Biochemist: The target is an FAD/FMN-containing dehydrogenase from Pseudomonas.

Target sequence: MKYAAALLLSLLALVAHAAQPGETLAPWTLLDQYDQPYSLGADTQVLLVARDMDGAKLVKAALSEQPKGYLEARHAVFVADIQRMPALISKLFAIPAMRDYSYRVLLDRDGRVASRYAGDEGKVLWLALDHGVVAARNSYADADALKAALDQAGR

Starting minibinder: NASLSLRSYLRILPRLEAYLRAIKNGRITAEEAVAEVDREIEALADDDGDEAREAKDESEFLVQLIKVYDGFDIDGEKSVATFRAYIESLAQ

Folding the sequences together gives this model.
Amino acid sequence: MKYAAALLLSLLALVAHAAQPGETLAPWTLLDQYDQPYSLGADTQVLLVARDMDGAKLVKAALSEQPKGYLEARHAVFVADIQRMPALISKLFAIPAMRDYSYRVLLDRDGRVASRYAGDEGKVLWLALDHGVVAARNSYADADALKAALDQAGR
Amino acid sequence: NASLSLRSYLRILPRLEAYLRAIKNGRITAEEAVAEVDREIEALADDDGDEAREAKDESEFLVQLIKVYDGFDIDGEKSVATFRAYIESLAQ
């Protein structure tokens, strides 16, 4: 009896509880690389999150050949967690480089948004949303797989 | 988020220049450069002295510079010139 109950509690403790299917995401607003605001809204269908530079590189590889408006056509947005990047480096180098991108980057400068979702380092978190409720959660470690998922979402 | 001192930036600049040159010339990859600097940080992990902490902070900043140069495909000569100009503005 005791060992069965402890085992069940241990198995339940292994389940990640951040941003799982059925959960409603708390609202937020972030500024993009042009200092323009974006607020998480009911019409957002895909939320992409990178927790570090390696995740952001996967997104860049997936989107580098895509036209302006590619994410918008899919009701998709990209949040980059840049809390570990020194502010001087983001100001002098990263943000100016992002202004040359064909896609919008929402800048999470202190991690207050991205940390809610518990995405894996080195990967890209994909949250499929239905009016703010998580419908599916996926993790991508491969830029070609992410690109294929984005292409499919636009069909 | 803490700013480094002017002296720290002056020590970082020649290291950045050397690493970016070596990467451009194909002598080392960005990943290998980062790994080398990370080993320097690890070598200082148990040293709590002020000089060791300063060296760790400088090396961590350098790692982020190399990662941004590589991750955003930023021109190496522009990166060095931009950083040098910033350092000069602090010395005014």

Structural biologist: Every structure and every effect on binding here comes from a prediction, not a measurement.

Biochemist: The first round makes the binder replacements G71F in helix 3 and Y86F in helix 4. What happens?

Structural biologist: Predicted affinity increases, and both are carried forward. G71 only grazes the target, whereas F71 rests against target M53, A56, K57 and K60, and its backbone hydrogen-bonds to K60. Position 86 keeps target L88 and L92. Filling the space beside glycine plausibly outweighs losses elsewhere, including binder D70's salt bridge to target K57, though neither replacement is tested alone.

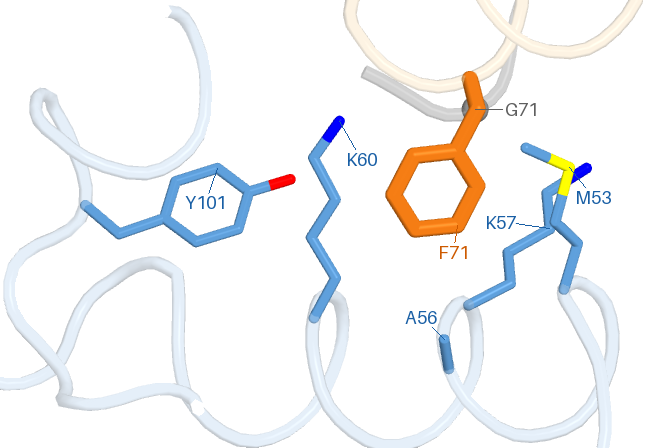
G71F, with the old residue in gray, the new in orange, and target M53, A56, K57, K60 and Y101 in blue. Dashes in these pictures mark polar contacts in a single prediction; the text goes by what most predictions agree on, which may be fewer bonds.

Biochemist: What about K67M, D73E and F86Y?

Structural biologist: The calculation favors them, making this the best design so far. The contacts don't show why: position 67 still meets target M53, loop position 73 has no stable partner, and the restored tyrosine covers the same two leucines.

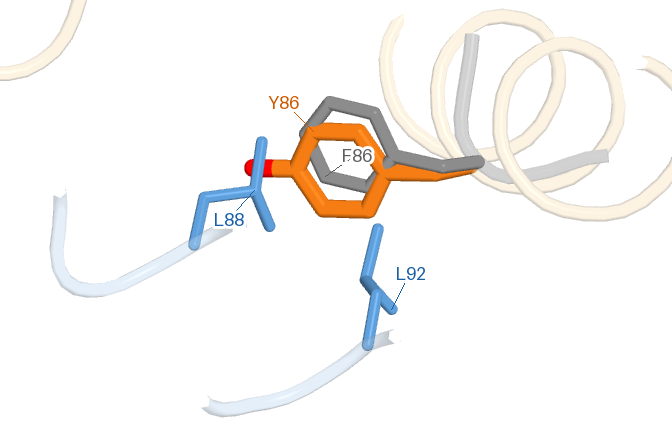
F86Y beside target L88 and L92.

Biochemist: And I74K with F83Y?

Structural biologist: A large predicted loss. The binder's loop residue I74 leans on target F93, while lysine finds no lasting contact, and binder V68 loses target A94. Either ring at 83 only brushes F93, so I suspect the missing hydrophobic cover from 74.

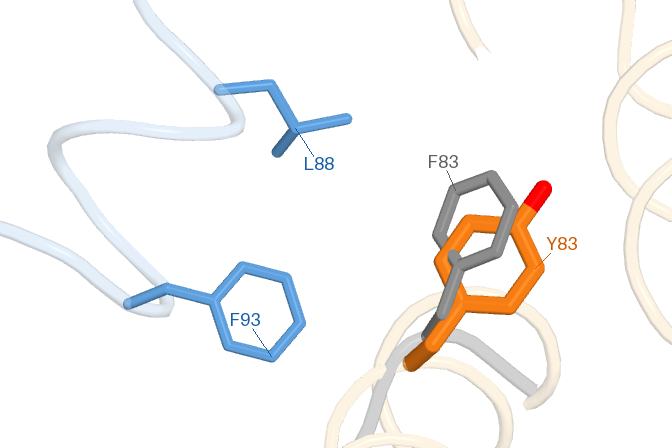
F83Y near target L88 and F93.

Biochemist: How do F61E and Y86Q fare?

Structural biologist: The modelled interaction gets much weaker. F61, in helix 3, lies across target P86, L88 and I89, but glutamate hardly reaches P86. Q86 keeps target L88 and loses L92. Polar side chains seem poor substitutes for rings on this greasy patch.

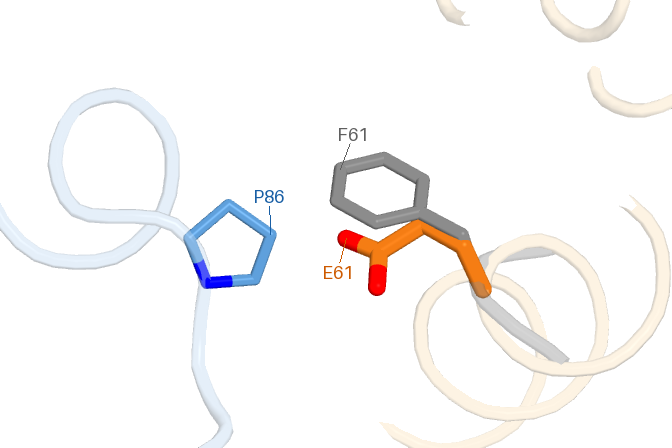
F61E near target P86, with the old binder laid onto the new pose.

Biochemist: What do L65E and F72L do in helix 3?

Structural biologist: They are strongly disfavored by the calculation. Beforehand, L65 touches target I89 and F93, and F72 sits against target A94, A97, M98 and Y101. The variant cannot be placed reliably, so its contacts are unknown. Burying a charge and shrinking a large side chain could both be costly.

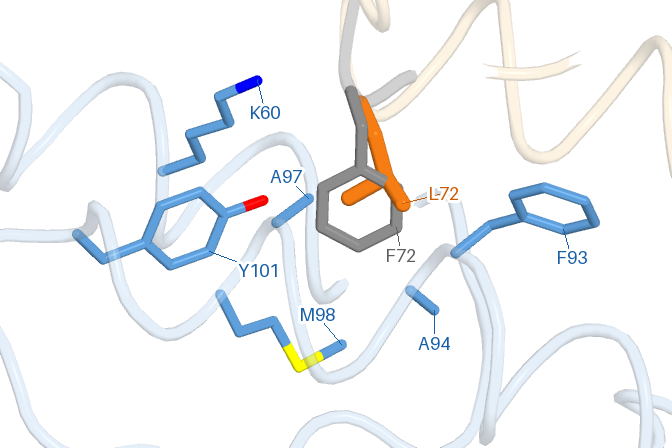
F72L with target K60, F93, A94, A97, M98 and Y101.

Biochemist: Suppose F72L comes with L65W and F83V instead?

Structural biologist: That is also predicted to bind far worse. W65 keeps leucine's partners, and V83 meets target L88 and F93. L72 gains target F93 but no longer reaches M98 or Y101, and binder Y86 loses target L92. The shorter reach at 72 may matter, or bulky W65 may shift the fit, despite new polar contacts with target Q83 and R84.

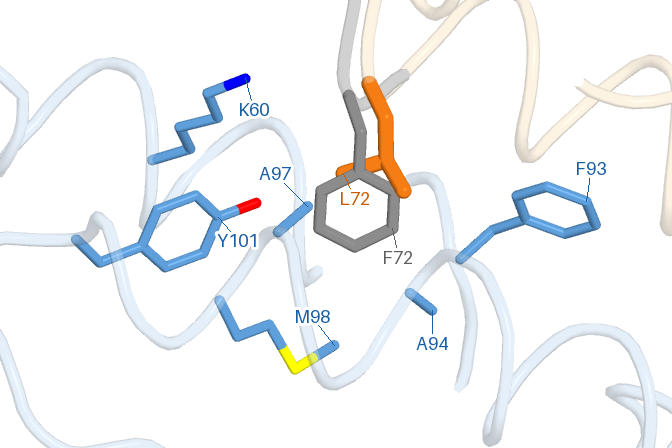
F72L among target K60, F93, A94, A97, M98 and Y101.

Biochemist: What comes of S3P and Y69F?

Structural biologist: Predicted affinity is essentially unchanged, so neither is kept. Loop position 3 has no consistent target contact either way. F69, in helix 3, picks up target F93, but an added contact need not improve a design.

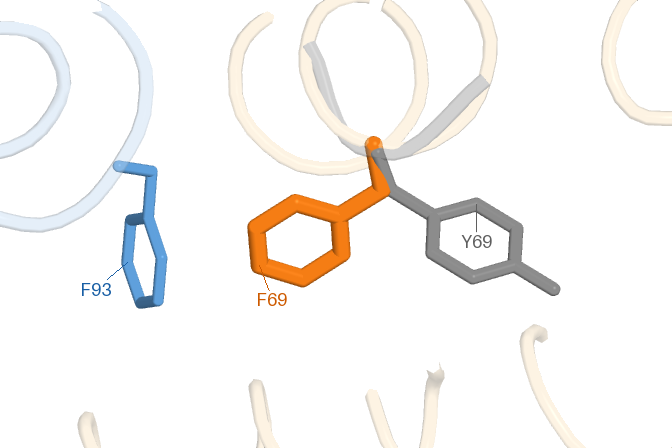
Y69F beside target F93.

Biochemist: This round changes two neighbors, with F71Y and F72R. The result?

Structural biologist: Predicted affinity decreases sharply. Y71 keeps the same packing partners, trading the hydrogen bond to target K60 for one to the backbone of A56. R72 retains target A97 and M98, loses A94, and hydrogen-bonds to Y101 instead of resting against it. A charge in that largely nonpolar site looks the likelier problem.

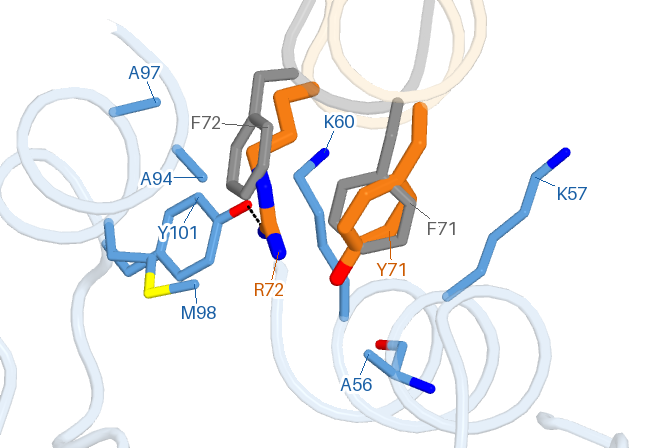
F71Y and F72R with target A56, K57, K60, A94, A97, M98 and Y101.

Biochemist: And Q64W in helix 3 with S79M in helix 4?

Structural biologist: The modelled interaction gets stronger, and both join the best design so far. Q64 contacts only target P86, whereas tryptophan spreads over M53, R84, M85 and P86 and hydrogen-bonds to the backbone of R84. M79 settles onto target F93, which serine scarcely reaches. Both probably bury more surface, but their shares cannot be separated.

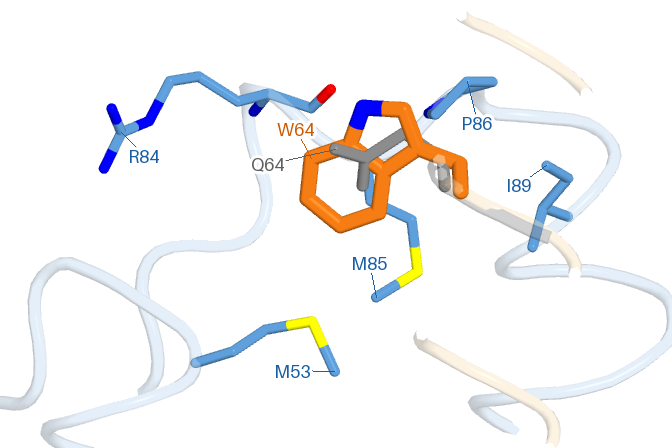
Q64W with target M53, R84, M85, P86 and I89.

Biochemist: What about two glutamates in helix 4, F83E and Y86E?

Structural biologist: The pair is predicted to bind much worse. E83 does contact target L92 and F93, but E86 gives up target L88 and only skims L92. Binder M67, V68 and T82 also lose contacts. Carboxylates presumably pay to shed water here, with no positive charge on those partners to compensate.

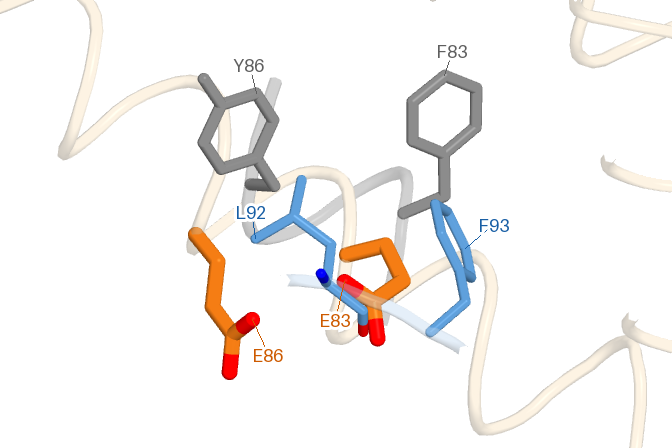
F83E and Y86E near target L92 and F93, with the old binder superimposed on the new pose.

Biochemist: How about N25D, D38E and S59N?

Structural biologist: The calculation shows no real preference, and the best design so far stands. These positions, in helices 1, 2 and 3 respectively, have no regular contact with the target before or after.

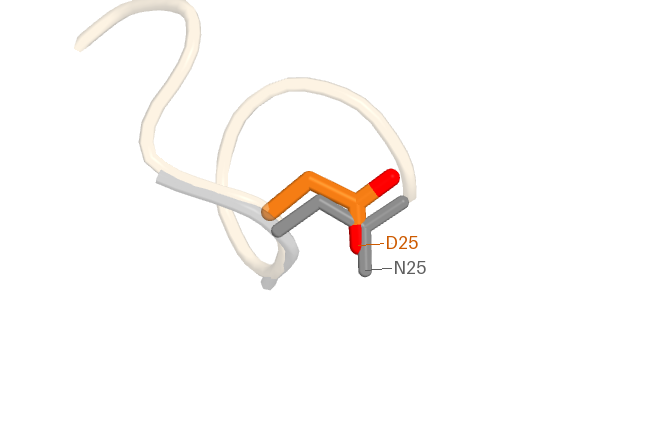
N25D, with no target residue close enough to draw.

Biochemist: What follows from F61N and L65K?

Structural biologist: A predicted loss. N61 makes only glancing contact with target P86 and I89, and none with L88. K65 keeps target I89 but loses F93. As in the rounds with glutamate at these positions, the likely cost is polar groups displacing hydrophobic packing.

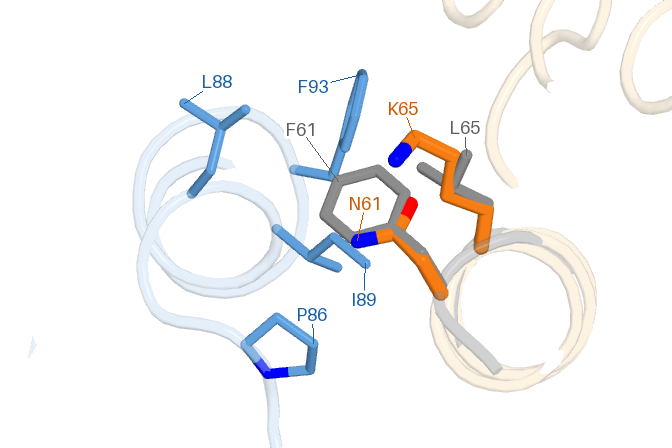
F61N and L65K with target P86, L88, I89 and F93.

Biochemist: And N1S with L10R, near the binder's amino terminus?

Structural biologist: The modelled interaction stays about level, and neither is adopted. Serine drops N1's hydrogen bond to the backbone of target A87, suggesting that bond is worth little. Position 10, in helix 1, has no settled target partner in either form.

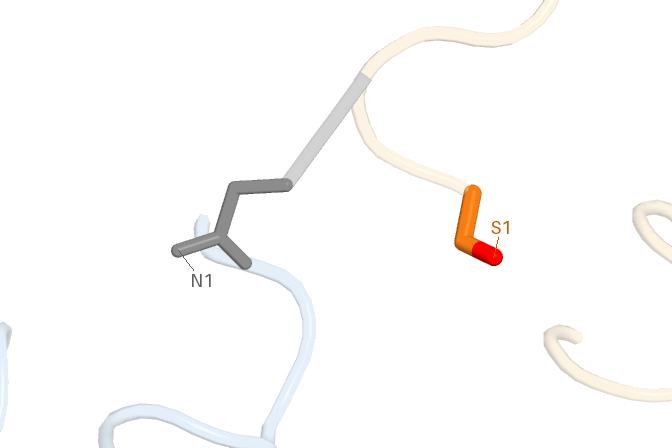
N1S, with the old binder laid onto the new pose and no target residue near enough to draw.

Biochemist: What do F71W, I74D and Y86D do together?

Structural biologist: They bring a steep decrease in predicted affinity. W71 keeps target M53, A56 and K57 but loses both packing and hydrogen bond with K60. D74 lets go of target F93, and D86 of target L88. The aspartates fit the pattern of charges suiting this surface poorly, though any of the three could contribute.

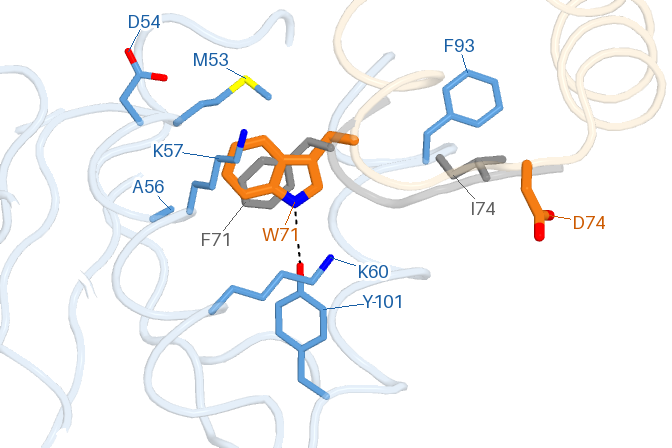
F71W and I74D with target M53, D54, A56, K57, K60, F93 and Y101.

Biochemist: What if M67K and E73D restore two starting residues?

Structural biologist: Predicted binding is much the same, so M67 and E73 stay. Lysine meets target M53 as methionine does, and D73 merely grazes target K60. This hints that F86Y drove the second round's gain, although the surrounding design has since changed.

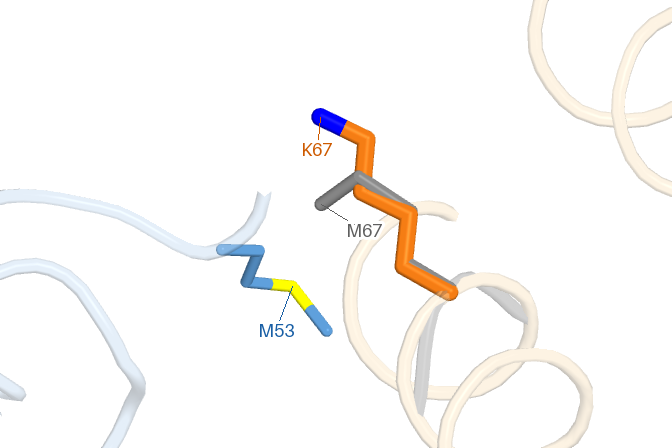
M67K beside target M53.

Biochemist: Which design comes out best overall?

Structural biologist: The one from the ninth round, carrying Q64W, K67M, G71F, D73E and S79M. It is predicted to bind far better than the start, with a confidently modelled interface.

Its sequence: NASLSLRSYLRILPRLEAYLRAIKNGRITAEEAVAEVDREIEALADDDGDEAREAKDESEFLVWLIMVYDFFEIDGEKMVATFRAYIESLAQ

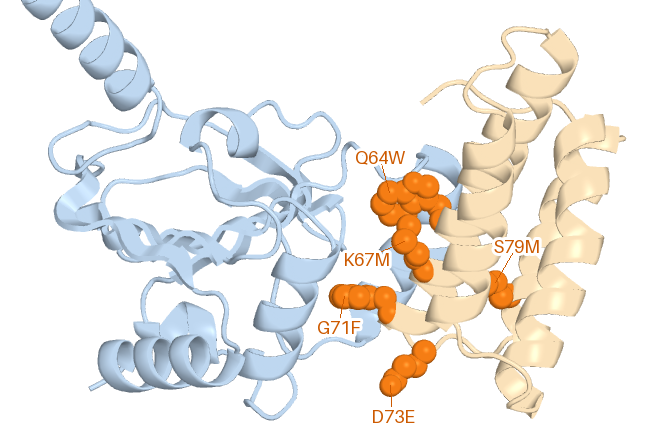
The final complex, with the target pale blue, the binder pale orange, and side chains that differ from the start as orange spheres.

Biochemist: So what does this target want from a binder?

Structural biologist: The predictions favor broad hydrophobic coverage, led by aromatic rings on helix 3. Binder F61 covers target P86, L88 and I89; binder W64 spans target M53 and R84 to P86; binder F71 lies along target M53, A56, K57 and K60; and binder F72 reaches target A94, A97, M98 and Y101. Between them, the smaller aliphatic L65 and V68 meet target I89. Binder L65, I74, M79 and T82 surround target F93, while an aromatic residue at binder position 86, probably best as tyrosine, covers target L88 and L92.

The calculation disfavors variants that put charged or amide side chains at binder positions 61, 65, 72, 74 or 86, or shorten F72 to leucine, though these replacements always come with others. It tolerates the exchanges tried at 67 and 73 and those away from the interface.